User: What chemical problem does this site on a bacterial DUF1971 domain-containing protein pose for an antibody Fv?

Target sequence: MVLPYCSTPIFDEVTLPAALRSEHHTKAGVWGVIRVIEGRLKLTYLDPASEVILTPERSGLVLPEQPHFVEPLGAMRMQVDFYDQQPSL

Starting design: VH: QVQLVQSGAEVKKPGASVKVSCKGSGYTFANRFIHWVRQAPGQRLEWIGEIYPKSGKAKYNQKFKGRVTLTVDISASTAYMELSSLRSEDTAVYYCARGPLLVNESIWGQGTLVTVSS VL: DVVMTQSPLSLPVTPGEPASISCRSSQSLVLDPELRALNWYLQKPGQSPQLLIYGVSGRGSGVPDRFSGSGSGTDFTLKISRVEAEDVGVYYCMQPNQYPPTFGQGTKVEIK

Computed backbone of the complex, before any changes:
Amino acid sequence: MVLPYCSTPIFDEVTLPAALRSEHHTKAGVWGVIRVIEGRLKLTYLDPASEVILTPERSGLVLPEQPHFVEPLGAMRMQVDFYDQQPSL
Amino acid sequence: QVQLVQSGAEVKKPGASVKVSCKGSGYTFANRFIHWVRQAPGQRLEWIGEIYPKSGKAKYNQKFKGRVTLTVDISASTAYMELSSLRSEDTAVYYCARGPLLVNESIWGQGTLVTVSS
Amino acid sequence: DVVMTQSPLSLPVTPGEPASISCRSSQSLVLDPELRALNWYLQKPGQSPQLLIYGVSGRGSGVPDRFSGSGSGTDFTLKISRVEAEDVGVYYCMQPNQYPPTFGQGTKVEIK
């Protein structure tokens, strides 16, 4: 079983940092799992371009150095879990 | 090779407008944020705003809201920054940049000097 | 706006010696290690800025390993382990955590 080594605070549509709403990526060797606690969050991958709507039932996987950003779709709460090896979803 | 190439220097009078262009090449233009940053002589860098070309959505530094408009022309792979109601304090080099806030690389245009003088 | 304060503002250096630049933010820049976003840029004479450090301690593409970043909370440091002549220019820290992103005043590094 793969466990995250750290996680962000829980963010809502007001507290979500600017850096996450604009293009960014994790460091080499760092996977992210974007987990929605309530509401909806749009995850946009940039290379190649694609998008997915995240919900409490659908988490988003971010590969090391994979450029992406997120946008709240109304009220929501979310958290990012970080892994130093590929997580199981 | 990824490149951002900006339009040439401009001299303007107070009260006029300026529109600076930034042409991207070597990547899929629509898929990357473009940021605009300026640097007045002897001053720190100052963020003006950003635009995501695919959506056309822009965000602005509140300091410039009402005077700045960011746009894109995807078919021409070009971003534009228009600043209106120019003042002498707007004299600066204006940069466009791709490669945002938490990535291991960023690409900057060569800069565009805008001089505002009467 | 988050105010970024650099010291020193002018840093004369001798090639081969270490250099250190401090950057302080007016408020804490995120508690989580992976979101502690603080960047450093170098603007060489007559050039556009170039990224040196992202995320406090990550080196940008092609950046030599003599550059390192560290810090937490409100206090951040850029170190150059051995300064080379090509390292002259103005160094800026920048916070991307809150809109608007804001830069420090700059530290001018020059050969004495």
């Amino acid at each position: 079983m793969v466990l995250p080594y750290c996680s962000t605070p829980i963010f809502d549509e007001v507290t979500l940092p600017a850096a996450l709403r604009s293009e960014h990526h994790t460091k080499a060797g760092v996977w992210g799992v974007i987990r929605v606690i309530e509401g909806r969050l749009k995850l946009t991958y940039l290379d190649p371009a694609s998008e997915v709507i995240l919900t409490p039932e659908r988490s988003g996987l971010v590969l090391p150095e994979q450029p992406h950003f997120v946008e709240p779709l109304g009220a929501m709460r979310m958290q990012v879990d970080f892994y130093d090896q590929q997580p199981s979803l | 090779q990824v490149q951002l190439v900006q339009s040439g220097a401009e001299v303007k009078k107070p009260g006029a407008s300026v529109k600076v262009s930034c042409k991207g090449s070597g990547y899929t233009f629509a898929n990357r944020f473009i940021h605009w940053v300026r640097q007045a002589p002897g001053q720190r860098l100052e963020w003006i705003g950003e635009i995501y070309p695919k959506s056309g959505k822009a965000k602005y530094n509140q300091k410039f809201k009402g005077r700045v408009t960011l746009t894109v022309d995807i078919s021409a792979s070009t971003a534009y920054m228009e600043l209106s109601s120019l003042r002498s304090e707007d004299t600066a080099v204006y940069y466009c940049a791709r490669g945002p806030l938490l990535v291991n690389e960023s690409i900057w245009g060569q800069g565009t000097l805008v001089t505002v003088s009467s | 706006d988050v105010v970024m304060t650099q010291s020193p503002l002018s840093l004369p250096v001798t090639p081969g010696e270490p250099a250190s630049i401090s950057c302080r933010s007016s408020q804490s820049l995120v508690l989580d290690p992976e979101l502690r976003a603080l960047n450093w840029y170098l603007q060489k004479p007559g050039q556009s800025p170039q990224l040196l450090i992202y995320g406090v301690s990550g080196r940008g593409s092609g950046v030599p390993d003599r550059f390192s970043g560290s810090g937490s909370g409100t206090d951040f440091t850029l170190k150059i382990s051995r300064v080379e002549a090509e390292d002259v220019g103005v160094y800026y820290c920048m916070q991307p955590n809150q809109y608007p992103p804001t830069f420090g005043q700059g530290t001018k590094v020059e050969i004495k």

Reply: The site mixes charged side chains, histidines and hydrophobic patches across loops, strands and a short helix, so a binder must cover nonpolar surface without stranding polar groups. All structures and outcomes here are computed, not measured.

H: and L: mark the binder's heavy and light chains, and target residues have no prefix. Numbering is sequential along each chain. Each step is compared with the baseline, the best design so far.

User: H:F33 in CDR-H1 rests against S22, E23 and F69, with a backbone hydrogen bond to E23. What does H:F33N do?

Reply: Predicted binding is weaker, so the baseline stays. Asparagine only grazes those residues, suggesting that a small polar group cannot replace the ring's packing.

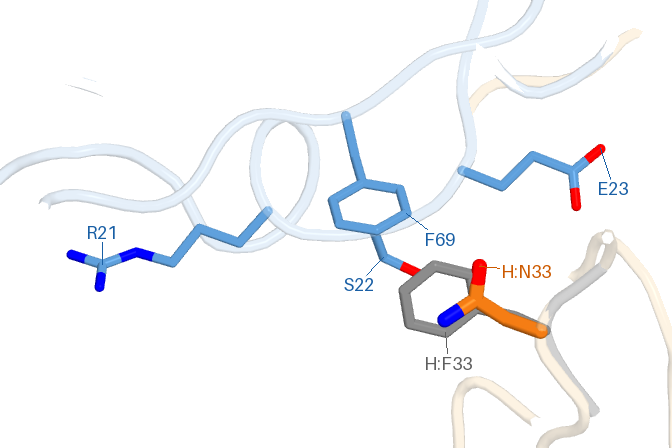
H:F33N, with the old side chain gray, the new one orange, and target residues R21, S22, E23 and F69 blue. Here and below, any dashes link polar atoms that lie close in one sampled model; only those that persist from model to model count as bonds in the text.

User: Nearby, H:N31 brushes L46 and A49. What about H:N31Y?

Reply: Predicted binding is about the same, and the replacement is not kept. Tyrosine lies against A49, but the H:R32 salt bridge to D47 and the H:F33 backbone bond to E23 disappear, perhaps offsetting the gain.

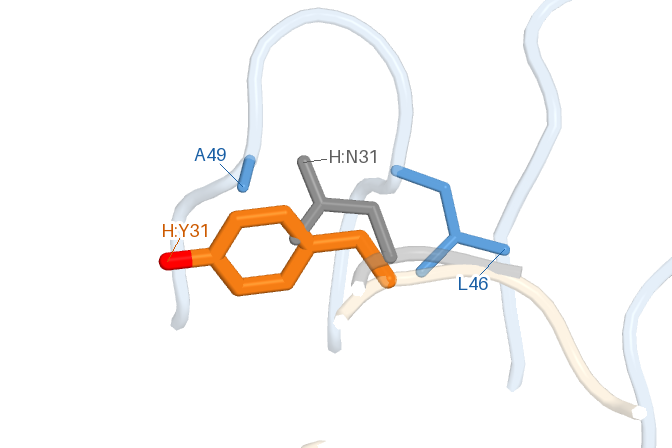
H:N31Y beside target L46 and A49.

User: H:L102 in CDR-H3 contacts H24. How does H:L102Y fare?

Reply: It makes little difference to predicted binding, so leucine stays. Tyrosine retains H24 and reaches A19, so a larger side chain seems tolerated without being useful.

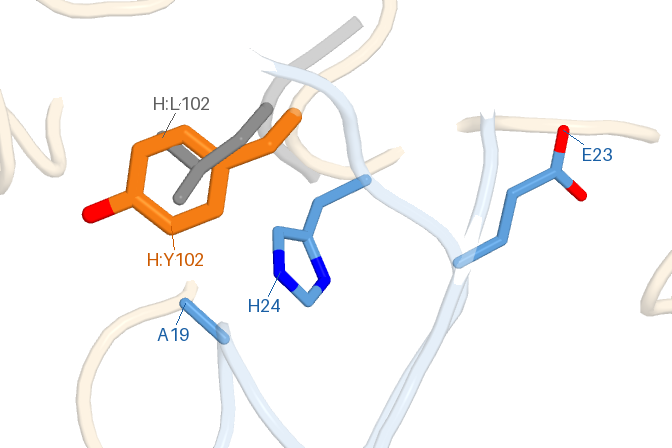
H:L102Y with target A19, E23 and H24.

User: In that loop, H:P100 touches E23, while H:N104 lies against H25 and makes a backbone hydrogen bond to it. What about H:P100E/H:N104K?

Reply: Predicted binding is stronger, and the pair enters the baseline. Lysine keeps the H25 interactions and adds packing and a salt bridge with E65. Glutamate finds no lasting target partner, and H:L102 loses contact with H24. The new charge pair is a plausible cause, but neither replacement is tested alone.

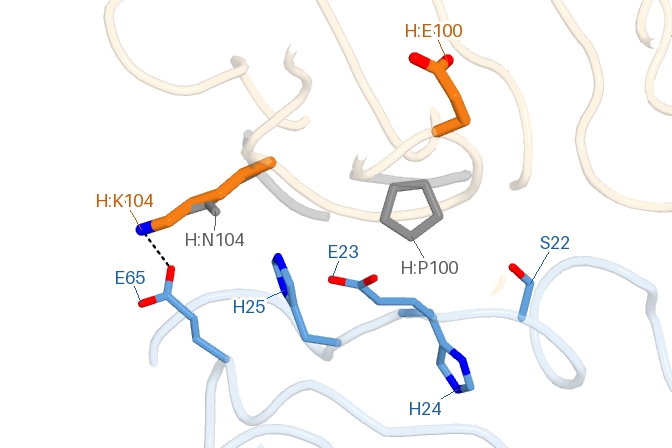
H:P100E/H:N104K with target S22, E23, H24, H25 and E65.

User: H:K57 in CDR-H2 forms a salt bridge with E71, and L:G55 in CDR-L2 skims K27. What follows from H:K57Y/L:G55L?

Reply: Much weaker predicted binding, so both are dropped. Tyrosine gives up the bridge and hardly reaches R21. Leucine meets K27, which gains a hydrogen bond from L:S57 but also sits near the positive L:R36. The lost bridge or crowding around K27 could be responsible.

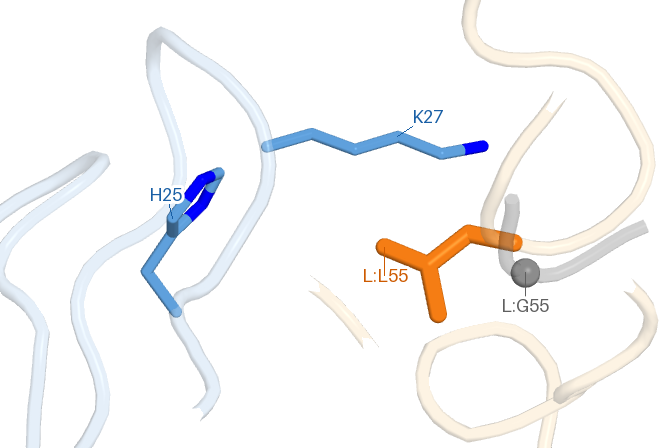
L:G55L near target H25 and K27.

User: L:D32 in CDR-L1 sits against S7 and T8. Does L:D32E matter?

Reply: Predicted binding is essentially unchanged, as is the baseline. Glutamate touches the same residues, while L:L31 loses F11. Lengthening the acid apparently offers nothing.

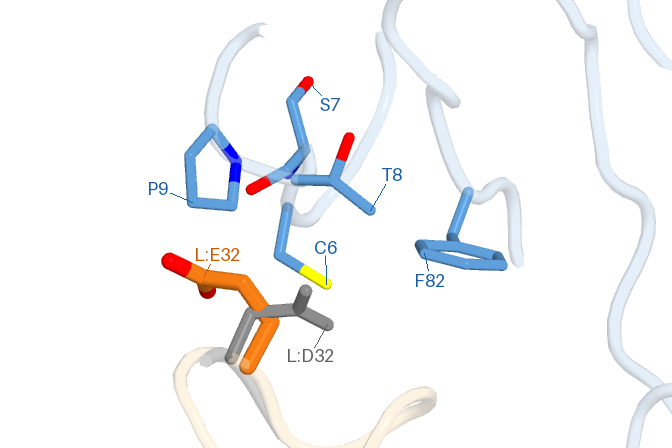
L:D32E with target S7, T8 and their neighbours.

User: H:R32 forms salt bridges with E23 and D47, and H:K104 engages H25 and E65. What about H:R32G/H:K104T?

Reply: The pair makes predicted binding much weaker and is discarded. Glycine scarcely meets E23, threonine keeps only packing against H25, and H:L102 loses its backbone bond to H25. Removing salt bridges to the target's acids probably hurts, though the cost cannot be divided between the replacements.

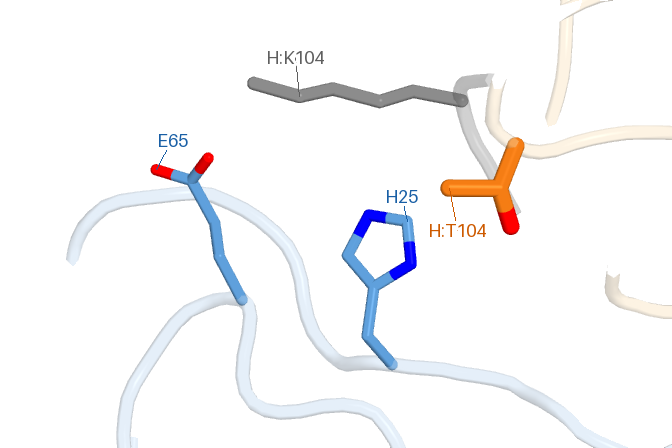
H:K104T with target H25 and E65.

User: Back at H:F33, against S22, E23 and F69, what does H:F33L give?

Reply: Predicted binding is weaker, and phenylalanine remains. Leucine still contacts S22 and F69 but loses both the packing and the backbone bond with E23. Hydrophobicity alone seems insufficient without the ring's broad face.

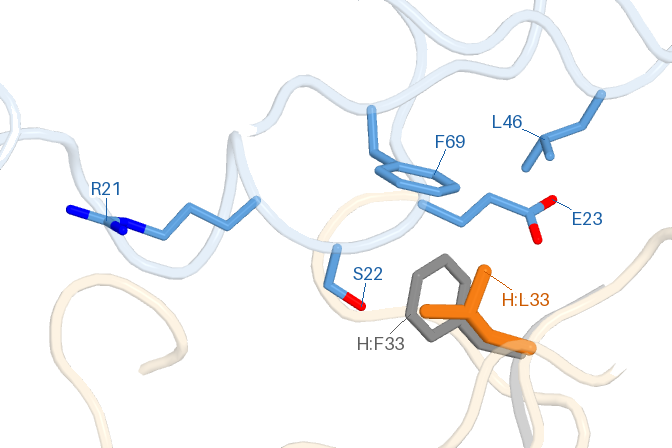
H:F33L among target R21, S22, E23, L46 and F69.

User: H:E50 in CDR-H2 hydrogen-bonds to S22. How about H:E50T?

Reply: Here predicted binding is weaker, so glutamate stays. Threonine makes no persistent target contact, probably because it is too short to reach the serine.

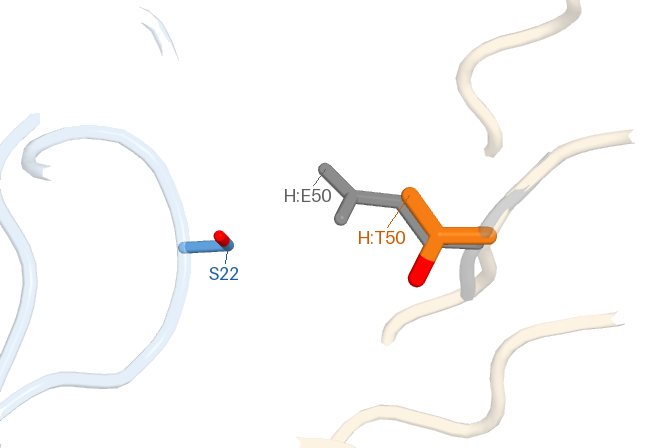
H:E50T beside target S22.

User: H:K54, in the same loop, lightly touches A49. And H:K54V?

Reply: Predicted binding holds about level, and valine is not adopted. It has no stable target contact, although H:N31 gains a hydrogen bond to the L46 backbone. The position appears peripheral.

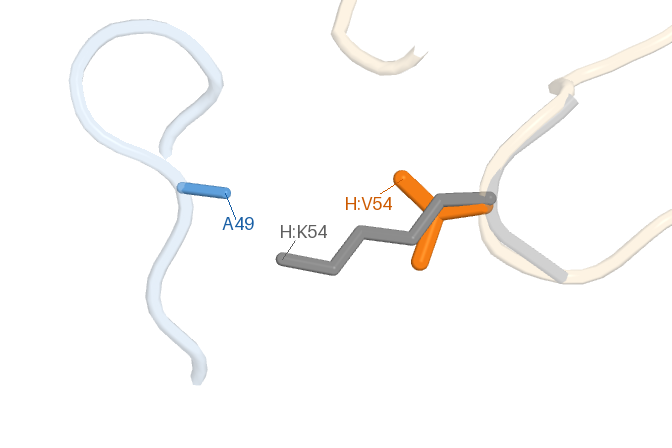
H:K54V near target A49.

User: What if H:E50, the hydrogen-bond partner of S22, is replaced in H:E50Y?

Reply: Predicted binding becomes much weaker, and the baseline stands. Tyrosine merely brushes R21 and S22, losing that hydrogen bond, and the H:F33 backbone bond to E23 also goes. The bulky ring may disturb its neighbours as well as removing a polar partner.

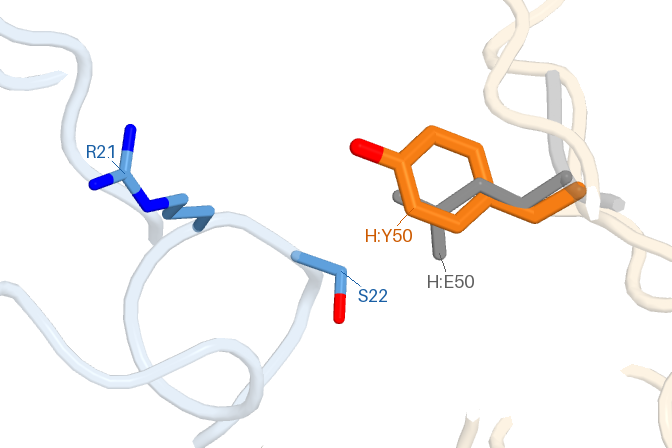
H:E50Y with target R21 and S22.

User: H:F33 covers S22, E23 and F69, while L:N97 in CDR-L3 bonds backbone to backbone with A18. What does H:F33V/L:N97F do?

Reply: It gives much weaker predicted binding, and neither is kept. Valine retains the E23 and F69 interactions but loses S22. The new phenylalanine preserves the A18 bond and adds contact with P17. Losing the H:F33 ring fits the earlier steps as a cause, but L:N97F may contribute.

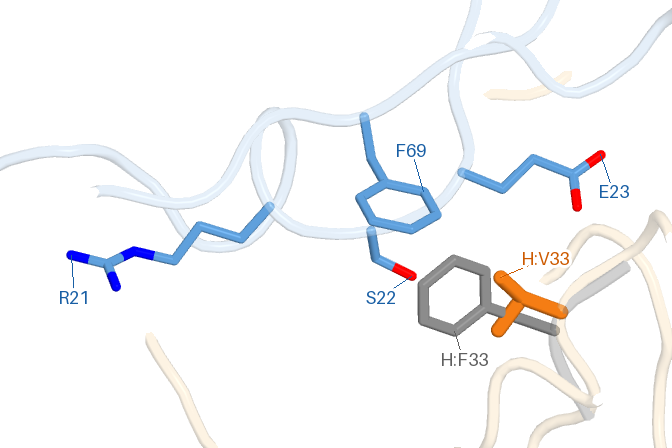
H:F33V with target R21, S22, E23 and F69.

User: The backbone of L:P96 in CDR-L3 hydrogen-bonds to that of A19. What about L:P96S?

Reply: Predicted binding comes out stronger, and serine joins the baseline. The A19 bond persists, and H:K59 gains a hydrogen bond to the R21 backbone. That bond also appears in variants with weaker predicted binding, so the contacts do not settle the cause. Releasing proline's constraint may help the loop fit.

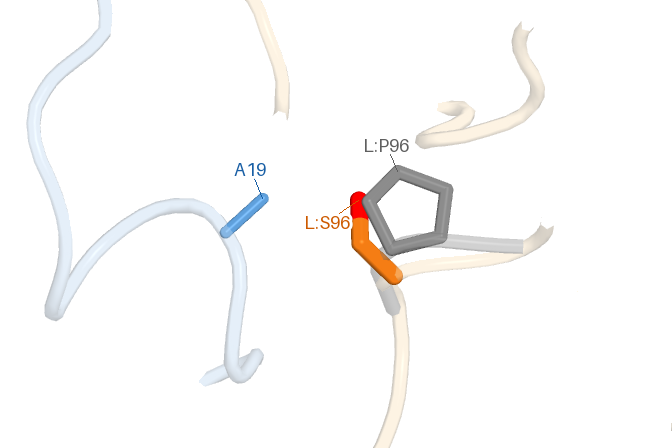
L:P96S beside target A19.

User: H:L102 now contacts A19 and H24 and shares a backbone hydrogen bond with H25. How does H:L102N fare?

Reply: With asparagine, predicted binding is weaker, so leucine is retained. Only glancing contacts with those residues remain. Since tyrosine is tolerated on an earlier baseline, the position seems to need substantial nonpolar surface.

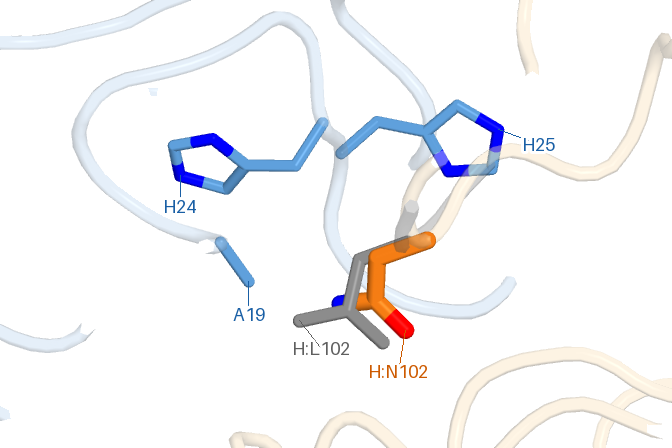
H:L102N with target A19, H24 and H25.

User: L:E34 in CDR-L1 hydrogen-bonds to Y5 and lies against V30 and F82. What comes of L:E34Y?

Reply: Predicted binding is weaker, and the replacement is set aside. Tyrosine keeps F82 and meets C6 and S7, but loses V30 and the Y5 bond. The new packing apparently does not repay those losses.

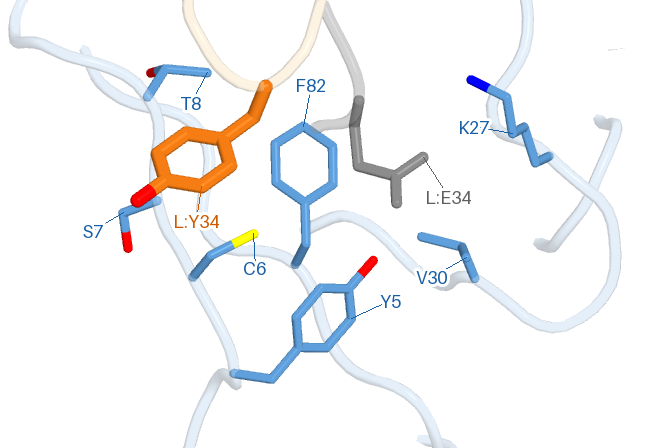
L:E34Y with target Y5, C6, S7, V30 and F82.

User: L:G55 now makes a backbone hydrogen bond to K27. What about L:G55Y?

Reply: The result is weaker predicted binding, so glycine stays. Tyrosine contacts H25 and K27 and hydrogen-bonds to the H25 backbone. Meanwhile H:L101 loses S22, L:P33 loses C6, and L:Y54 loses K27. Bulk here may shift the wider interface, which would also fit the step containing L:G55L.

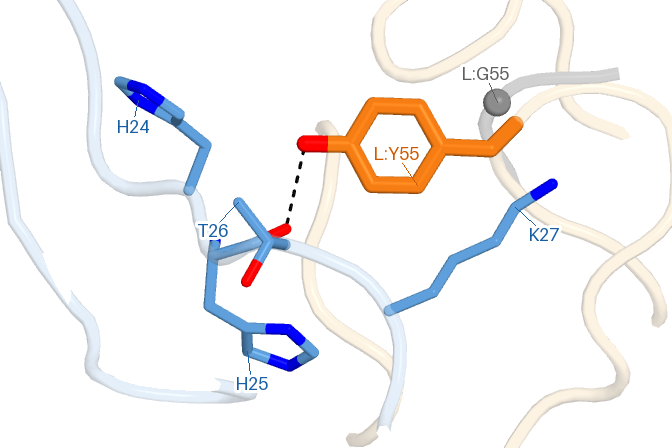
L:G55Y with target H24, H25, T26 and K27.

User: L:D32 currently rests against T8. What does L:D32S do?

Reply: Predicted binding is stronger, and serine is carried forward. It keeps T8, while L:E34 gains contact with C6. However, K27 loses its contacts with L:Y54 and L:G55 and lies near L:R36, and the H:K59 bond to R21 goes. These mixed changes do not explain the gain. Given the neutral result with glutamate, a small uncharged side chain may simply cost less to bury than an acid.

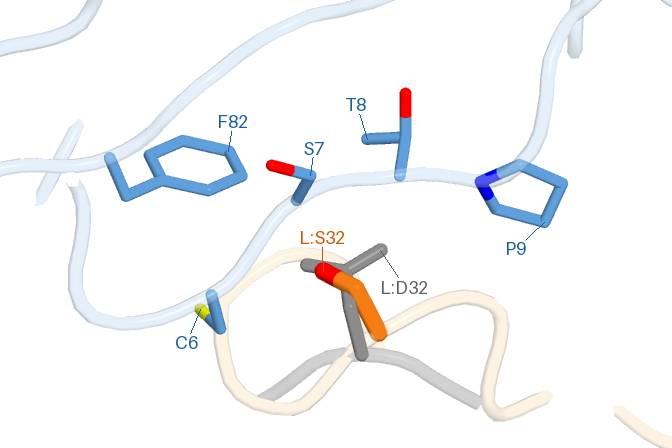
L:D32S with target C6, S7, T8, P9 and F82.

User: Which design is best overall?

Reply: The one carrying H:P100E/H:N104K/L:D32S/L:P96S. Its predicted binding is much stronger than the starting design's, and its interface is modelled with confidence.

Final design: VH: QVQLVQSGAEVKKPGASVKVSCKGSGYTFANRFIHWVRQAPGQRLEWIGEIYPKSGKAKYNQKFKGRVTLTVDISASTAYMELSSLRSEDTAVYYCARGELLVKESIWGQGTLVTVSS VL: DVVMTQSPLSLPVTPGEPASISCRSSQSLVLSPELRALNWYLQKPGQSPQLLIYGVSGRGSGVPDRFSGSGSGTDFTLKISRVEAEDVGVYYCMQSNQYPPTFGQGTKVEIK

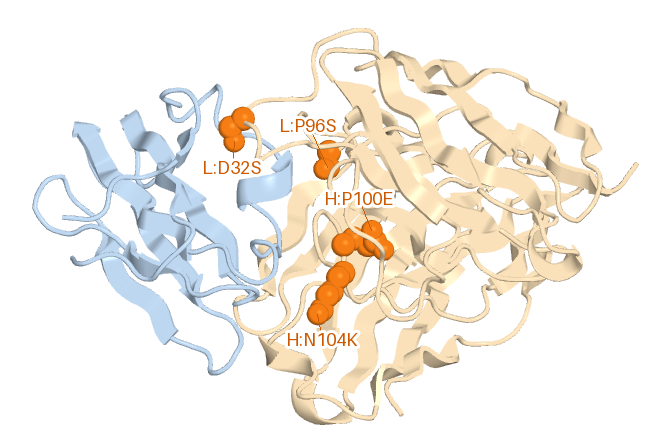
The final complex, with the target pale blue, the binder pale orange, and side chains that differ from the start as orange spheres.

User: What does this target want from a binder?

Reply: The predictions favor a close fit along the stretch from A18 to H25. That means an aromatic ring at H:F33 against S22, E23 and F69, a glutamate at H:E50 reaching S22, and a sizeable hydrophobic side chain at H:L102. CDR-H3 and CDR-L3 add backbone hydrogen bonds.

Around that centre, they favor positive charges facing the target's acids: H:R32 with E23 and D47, H:K57 with E71, and H:K104 with E65, though this evidence comes from paired replacements. On the light chain, they favor L:E34 bonding to Y5, and small polar residues at L:S32 and L:S96.

They disfavor bulk at L:G55, tyrosine at H:E50 or L:E34, and shorter side chains at H:F33 or H:E50, as well as asparagine at H:L102. An added contact is worth little in these models when it displaces existing ones.